# Mutating a minibinder against quinol monooxygenase YgiN

The target is quinol monooxygenase YgiN from Pseudomonadota.

Target sequence: MNTSATERFVSLVGTYEIDPLDAAAFARIATASVDQIAGKPGCLYYSASQDLKQANVFHLTEGWATQEALDAHLSSPDFLTMLEQAFTLRIVRRDIYVSESAGRTLLG

Starting binder sequence: MSFSLKFLKRFKEFFEEFSEIYYDNPEFREEVKKHRKKFFKKVKEAEKKYPKDRKKQIKFVLLAFNSFVNSLLKLIKEYKKQ

Modelled complex:
Amino acid sequence: MNTSATERFVSLVGTYEIDPLDAAAFARIATASVDQIAGKPGCLYYSASQDLKQANVFHLTEGWATQEALDAHLSSPDFLTMLEQAFTLRIVRRDIYVSESAGRTLLG
Amino acid sequence: MSFSLKFLKRFKEFFEEFSEIYYDNPEFREEVKKHRKKFFKKVKEAEKKYPKDRKKQIKFVLLAFNSFVNSLLKLIKEYKKQ
Repeated sequence: MNTSATERFVSLVGTYEIDPLDAAAFARIATASVDQIAGKPGCLYYSASQDLKQANVFHLTEGWATQEALDAHLSSPDFLTMLEQAFTLRIVRRDIYVSESAGRTLLG
Repeated sequence: MSFSLKFLKRFKEFFEEFSEIYYDNPEFREEVKKHRKKFFKKVKEAEKKYPKDRKKQIKFVLLAFNSFVNSLLKLIKEYKKQ
């Protein structure tokens, strides 16, 4: 079951500003991250987007059913390998916000 | 504060220095790989040590991960002395 959670879950929103010369490479890494991560145990959603007004800005939105699932993901070999690939690029700014959500309801 | 929140906060604190050194220095990247490989061995060790206890596996991995992060911070300090 991969529907909305009726209990608390952890939400992450990350914004990455990349040097324009490295933006295409970052987009490829972010695309691959979606394929690898969305199927992990406890992942409710995982999305990577390119900002419509700034092509060198990317947004990652993630939902994790439990803190344990998120912890396992952030310390996983496959995630750390991908993160290391991203650090070969010039990352100008990185903002990560984490929230505990009481739940979510699909409205549309 | 959970481990992942502590990790994200610690990473934010050293992010700019790590990112800049990593981007500019192939030797630094190779040193990071050495520490990452040591950590990956610990992940495999946890699976062998606690094959039926996922919570103990995660706890073992998270402690090893903290040591890995500490090693990276030490490496950053060494490169800044150059």

All structures and effects on binding described here are computed predictions, not measurements.

## Design 1

Q: What does Tyr22Thr, in the binder's first helix, do to the starting baseline?

A: Predicted affinity falls sharply. Tyr22 hydrogen-bonds to target Glu84 and rests against both Glu84 and Phe87; with threonine, no reliable binding arrangement emerges. The short side chain probably cannot cover this stretch of target helix.

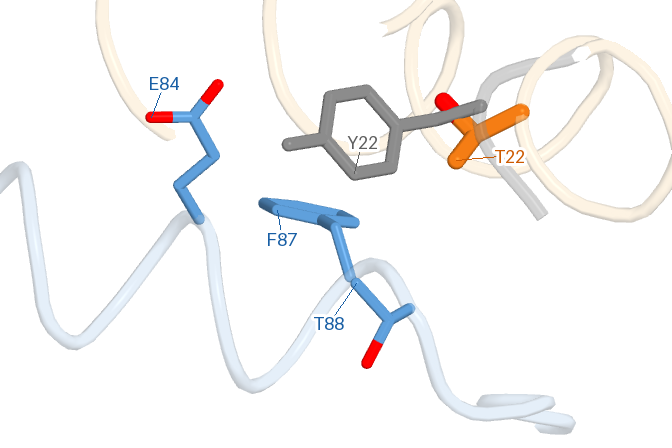
Tyr22Thr overlaid on the baseline pose, with the old side chain gray, the new one orange, and target Glu84, Phe87 and Thr88 blue. Throughout, dashed lines are the polar contacts of just the one model drawn; the text counts only contacts that most of the models share.

## Design 2

Q: How does the binder fare with Val61Leu in its third helix?

A: Predicted affinity decreases. Valine only grazes target Ser75, whereas the longer leucine presses against Ala72 and Ser75. The added contact does not explain the decline.

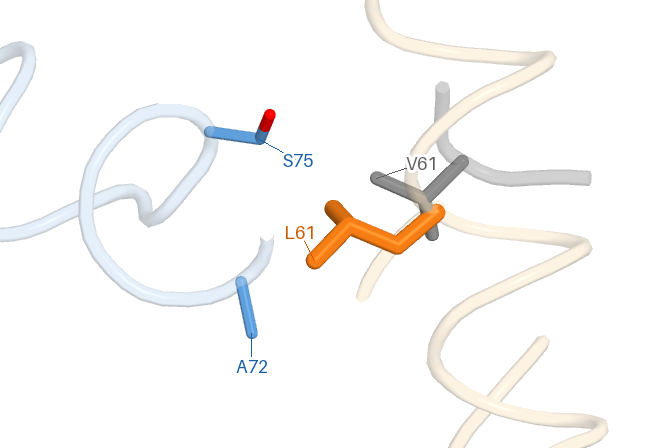
Val61Leu beside target Ala72 and Ser75.

## Design 3

Q: What follows from combining Ser2Asp, Ser19Gly and Arg36Met in the binder?

A: Predicted affinity falls steeply, and the binder's placement becomes uncertain. In the baseline, Ser2 hydrogen-bonds to target Gln67, Ser19 touches target Phe87, and Arg36 forms a salt bridge with target Glu84. Methionine cannot keep that bridge and glycine may loosen the helix, but neither effect is isolated.

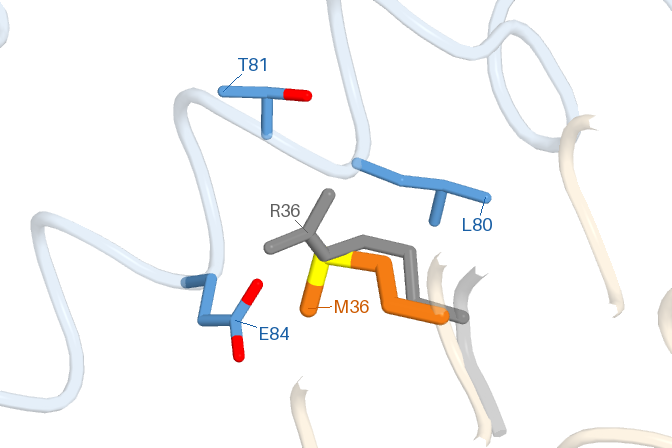
Arg36Met overlaid on the baseline pose near target Leu80, Thr81 and Glu84.

## Design 4

Q: What is the effect of Phe39His in the binder's second helix?

A: Predicted affinity rises, and this design becomes the baseline. Phenylalanine lies against target Ser75 and Leu80, while histidine hydrogen-bonds to the Ser75 backbone. A polar ring plausibly suits an exposed backbone group. Elsewhere, binder Arg54 and Phe68 gain contact with target Pro41 and Leu80, respectively, and binder Phe11 leaves target Phe87 and Arg94.

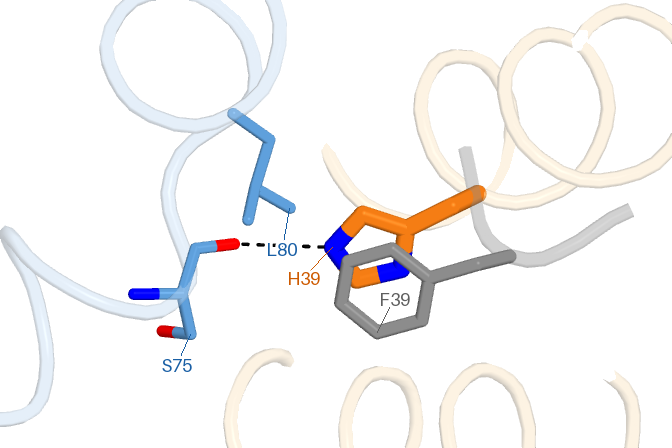
Phe39His beside target Ser75 and Leu80.

## Design 5

Q: How does Ile58His, in the binder's third helix, compare with the baseline?

A: Predicted affinity decreases. Either side chain meets target Glu68 and Ala72, though polar histidine may fit less snugly. Binder Arg54 loses target Pro41, while Ser4 gains a hydrogen bond to target Gln67 and Phe11 returns to target Phe87.

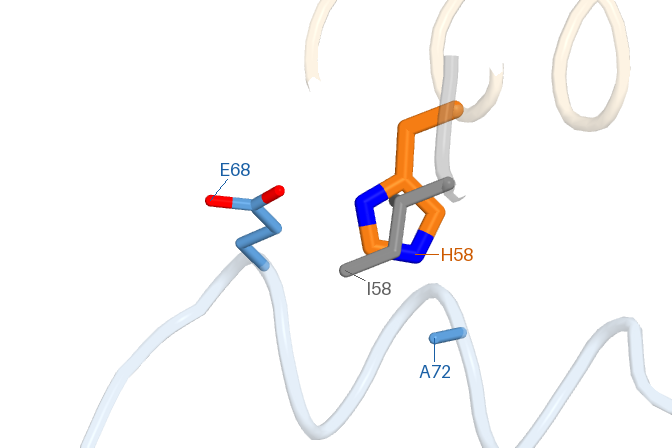
Ile58His beside target Glu68 and Ala72.

## Design 6

Q: What happens with Glu16Asp in the binder's first helix?

A: Predicted affinity is essentially unchanged, so the baseline stays. Neither acidic side chain has a lasting contact with the target. Binder Asp24 gains a salt bridge to target Arg90, and binder Tyr22 loses touch with target Thr88.

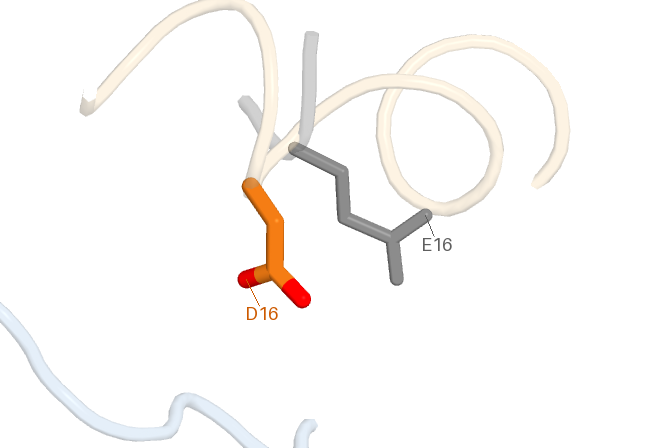
Glu16Asp with the old binder overlaid on the new pose and no target residue close enough to draw.

## Design 7

Q: How does the binder respond to Leu8His, Phe11Leu and Arg29Glu together?

A: There is a large fall in predicted affinity, with no dependable model of the complex. Beforehand, Leu8 brushes target Leu74 and Val98, Phe11 has no consistent partner, and Arg29 grazes target Thr88. Added polarity at position 8 or charge reversal at 29 could be responsible.

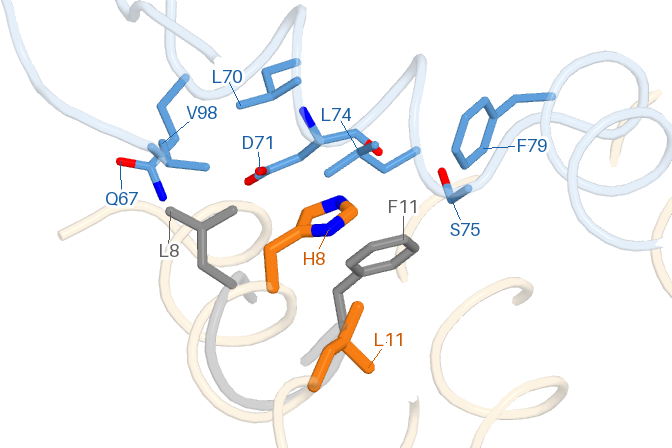
Leu8His and Phe11Leu overlaid on the baseline pose near target Leu74, Phe79 and Val98.

## Design 8

Q: What do binder mutations Glu16Gln, Leu62His and Phe65Leu do as a group?

A: Predicted affinity decreases greatly. Position 62 still meets target Asp71, position 65 still meets target Ser75 and Leu80, and Gln16 just reaches target Val92. Binder Phe11 gains target Phe87, but Arg54 and Ile58 lose target Pro41 and Ala72, respectively. The third helix may sit less well with a polar residue at 62 and a smaller one at 65.

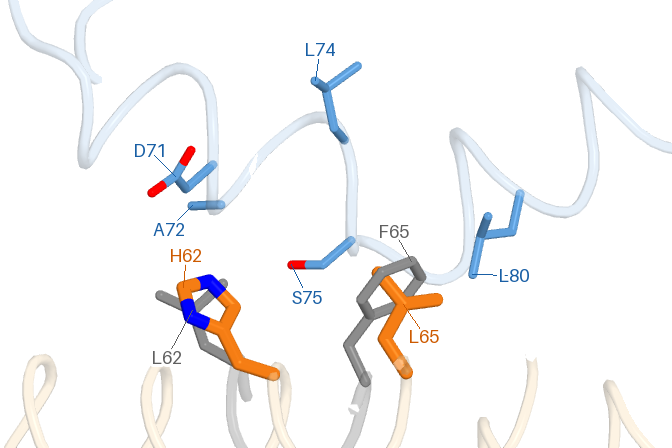
Phe65Leu and Leu62His near target Asp71, Ser75 and Leu80.

## Design 9

Q: What comes of Ser19Asp in the binder's first helix?

A: Predicted affinity falls sharply. Serine sits against target Phe87, and the aspartate design cannot be placed with confidence. Burying a negative charge beside that nonpolar ring is probably costly.

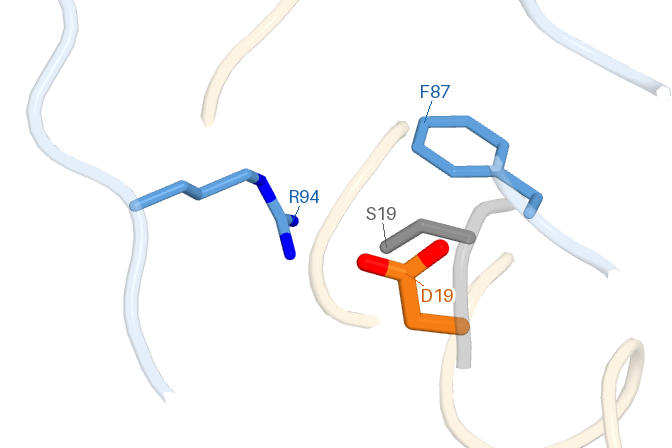
Ser19Asp overlaid on the baseline pose near target Phe87 and Arg94.

## Design 10

Q: How does a binder carrying Ser2Val, Phe7Tyr and Phe18Ala fare?

A: Its predicted affinity decreases. Loop position 2 has no stable target contact either way, and Tyr7 picks up target Asp71. Alanine gives up Phe18's contact with target Phe87. That loss may outweigh new packing of binder Phe11 and Phe14 on target Leu83 and binder Val32 on target Glu84, though the mutations are not separated.

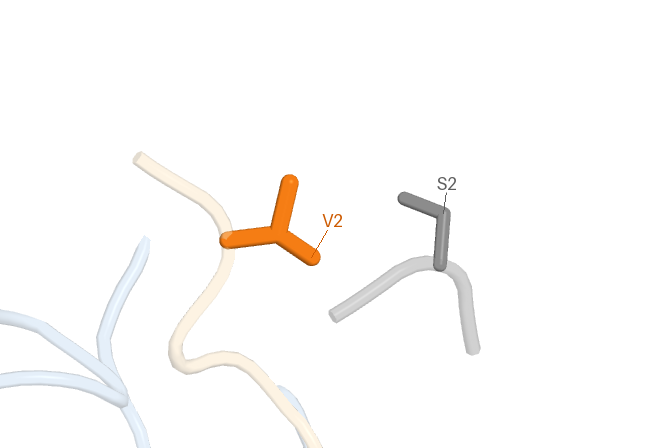
Ser2Val with the old binder overlaid on the new pose and no target residue within drawing range.

## Design 11

Q: What does Arg29Asn do in the binder's second helix?

A: Predicted affinity falls steeply, leaving no trustworthy pose. Arg29 only skims target Thr88, so the contacts do not explain a change this large. Asparagine's weaker tendency to form helices may contribute.

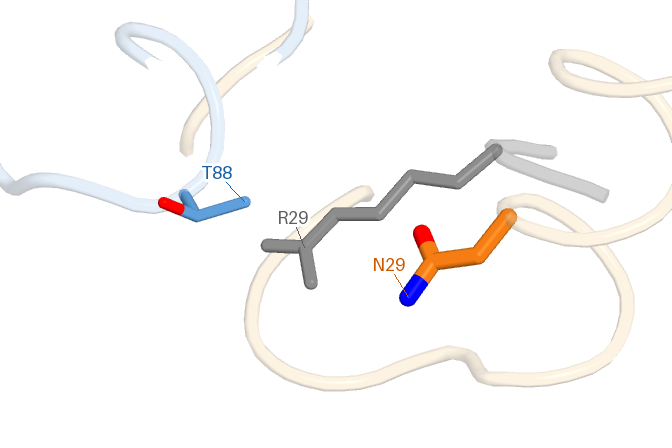
Arg29Asn beside target Thr88.

## Design 12

Q: What is the result of Phe11His in the binder's first helix?

A: Predicted affinity holds about level, and the mutation is not kept. Neither ring engages the target consistently in this baseline, which may be why the swap matters little.

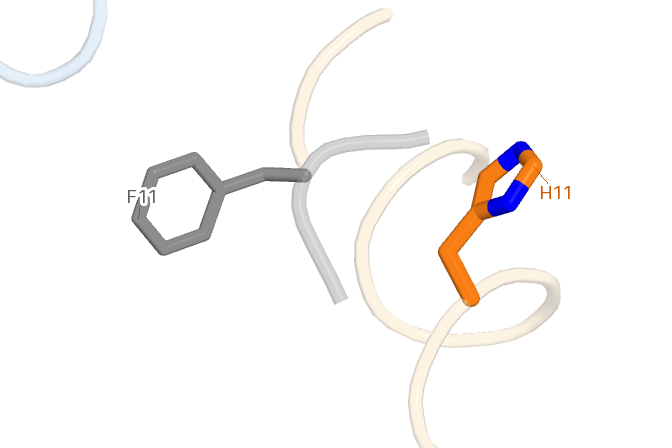
Phe11His with the old binder overlaid on the new pose and no target residue near enough to show.

## Design 13

Q: What happens when the binder takes Met1Tyr, Phe18Asn and Ser19Trp?

A: Predicted affinity decreases greatly, and no convincing complex is modelled. Met1 has no regular target partner, but Phe18 and Ser19 both lean on target Phe87. Making one polar and the other very bulky plausibly spoils the fit around that ring.

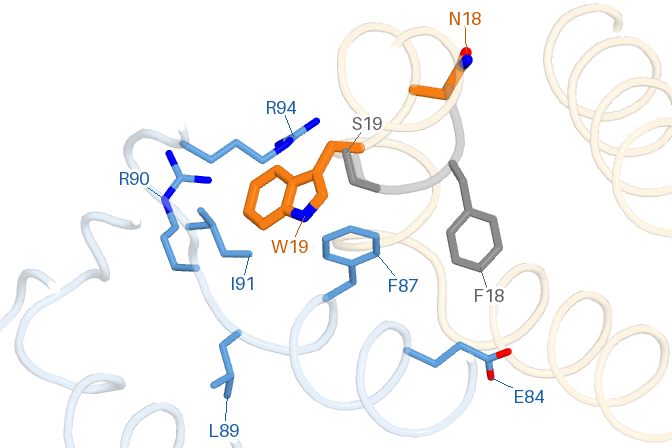
Ser19Trp and Phe18Asn overlaid on the baseline pose near target Phe87, Ile91 and Arg94.

## Design 14

Q: How does the binder fare with Tyr22Lys?

A: Predicted affinity falls sharply, and the pose becomes uncertain. Tyrosine covers target Glu84, Phe87 and Thr88 and hydrogen-bonds to Glu84. Lysine could in principle pair with the glutamate, but its charged tip probably suits the neighbouring ring poorly.

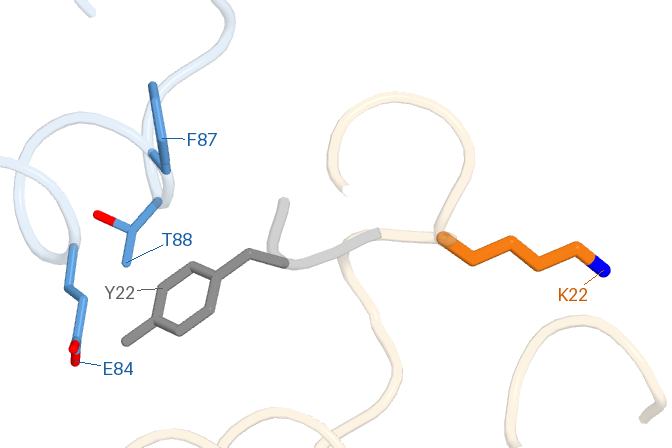
Tyr22Lys overlaid on the baseline pose near target Glu84, Phe87 and Thr88.

## Design 15

Q: What does Leu5Tyr do near the start of the binder's first helix?

A: Predicted affinity decreases. Leucine lightly touches target Gln67, whereas tyrosine lies against Val98 in a target strand. Binder Arg54 also loses target Pro41, suggesting that the larger ring shifts the binder.

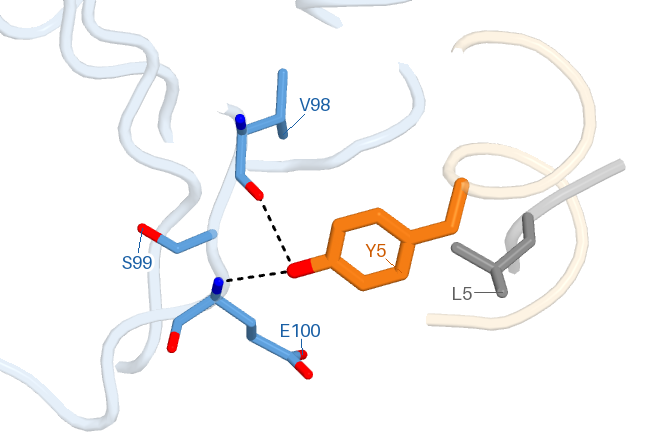
Leu5Tyr beside target Val98, Ser99 and Glu100.

## Design 16

Q: What follows from the binder mutation Glu16Pro?

A: Predicted affinity falls a long way, with no reliable placement. Glu16 makes no persistent target contact and aspartate is tolerated here, so the likely cause is the backbone. Proline lacks the amide hydrogen needed for helical hydrogen bonding and may kink the first helix.

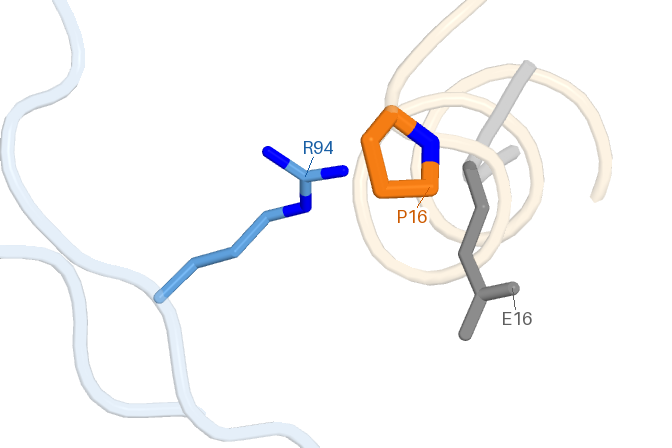
Glu16Pro overlaid on the baseline pose near target Arg94.

## Design 17

Q: How do Phe14Tyr, Phe18Ile and Tyr22Met act together in the binder's first helix?

A: Predicted affinity increases, and all three enter the baseline. Position 14 still has no steady partner, and Ile18 keeps the contact with target Phe87. Met22 stays against target Glu84 and Phe87 but gives up the hydrogen bond and the Thr88 contact. Binder Phe11 now meets target Leu83, and Arg36 hydrogen-bonds to target Thr81.

No single mutation can be credited. Still, comparison with threonine and lysine suggests that position 22 needs a sizeable uncharged side chain more than a hydrogen bond.

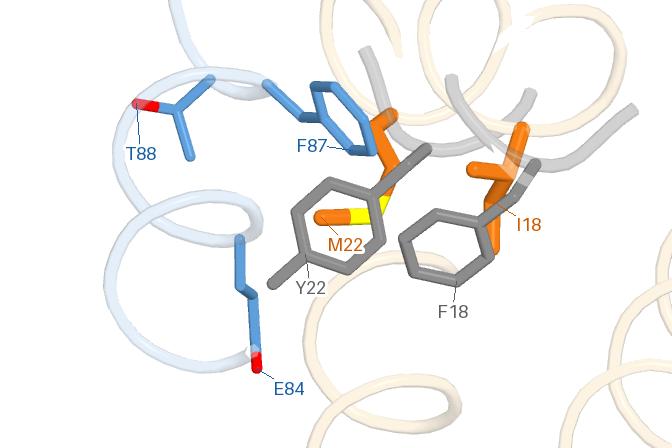
Tyr22Met and Phe18Ile beside target Glu84, Phe87 and Thr88.

## Design 18

Q: What is the combined effect of Leu8Ile, Arg29Gln and Leu62Phe on the binder?

A: Predicted affinity falls. Position 8 trades packing on target Val98 for glancing contact with Gln67 and Asp71, and Phe62 loses leucine's contact with target Asp71. Gln29 retains target Thr88, while binder Ser19 gains a hydrogen bond to target Arg94. The lost packing seems the likeliest cause.

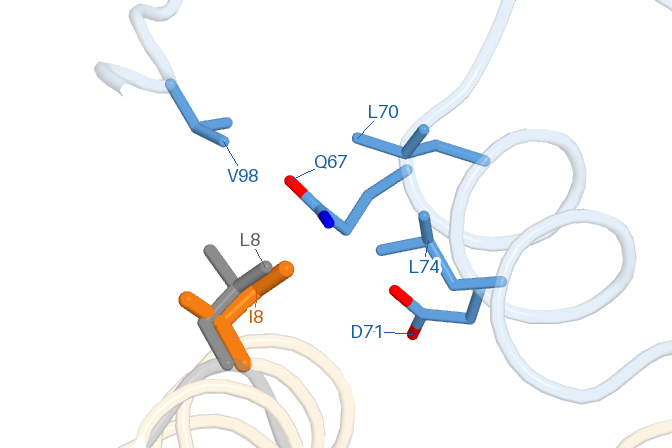
Leu8Ile near target Gln67, Asp71 and Val98.

## Design 19

Q: What happens with Phe68Tyr in the binder's third helix?

A: Predicted affinity rises, and the mutation is kept. The ring stays on target Leu80 while the added hydroxyl hydrogen-bonds to target Glu84. Binder Tyr14 also gains packing and a hydrogen bond there, and binder His39 meets target Pro77. Binder Arg36 stops packing on Glu84 but keeps its salt bridge. Giving that carboxylate more donors probably explains the gain.

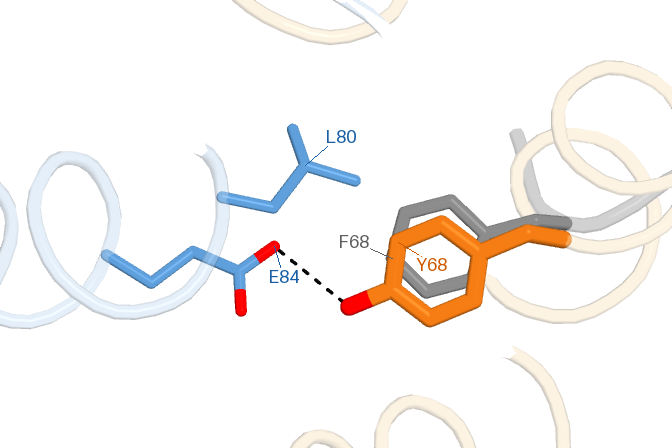
Phe68Tyr beside target Leu80 and Glu84.

## What the target wants from a binder

Design 19 is the best overall, with predicted affinity far above the start. It carries Phe14Tyr, Phe18Ile, Tyr22Met, Phe39His and Phe68Tyr.

Final binder sequence: MSFSLKFLKRFKEYFEEISEIMYDNPEFREEVKKHRKKHFKKVKEAEKKYPKDRKKQIKFVLLAFNSYVNSLLKLIKEYKKQ

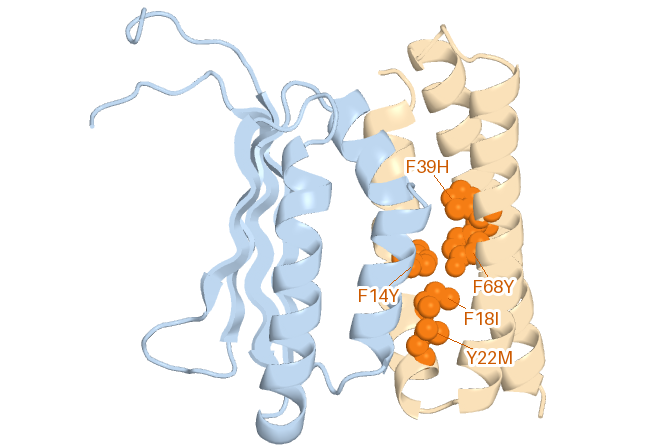
The final complex, with the target pale blue, the binder pale orange, and side chains that differ from the start as orange spheres.

The predictions favor surrounding target Phe87 with substantial nonpolar side chains at binder positions 15, 18 and 22, plus a small serine at 19. Around target Glu84, they favor hydrogen-bond donors and positive charge, supplied by binder Tyr14, Tyr68 and Arg36. Binder His39 suits the backbone of target Ser75, and rings at binder positions 65 and 68 cover target Leu80.

They also favor keeping binder Leu5, Arg29, Ile58 and Val61 and, less certainly, Leu8 and Leu62. Changes to avoid in the binder include a short or charged residue at 22, aspartate at 19, and proline within the first helix, even at a position that makes no steady contact with the target.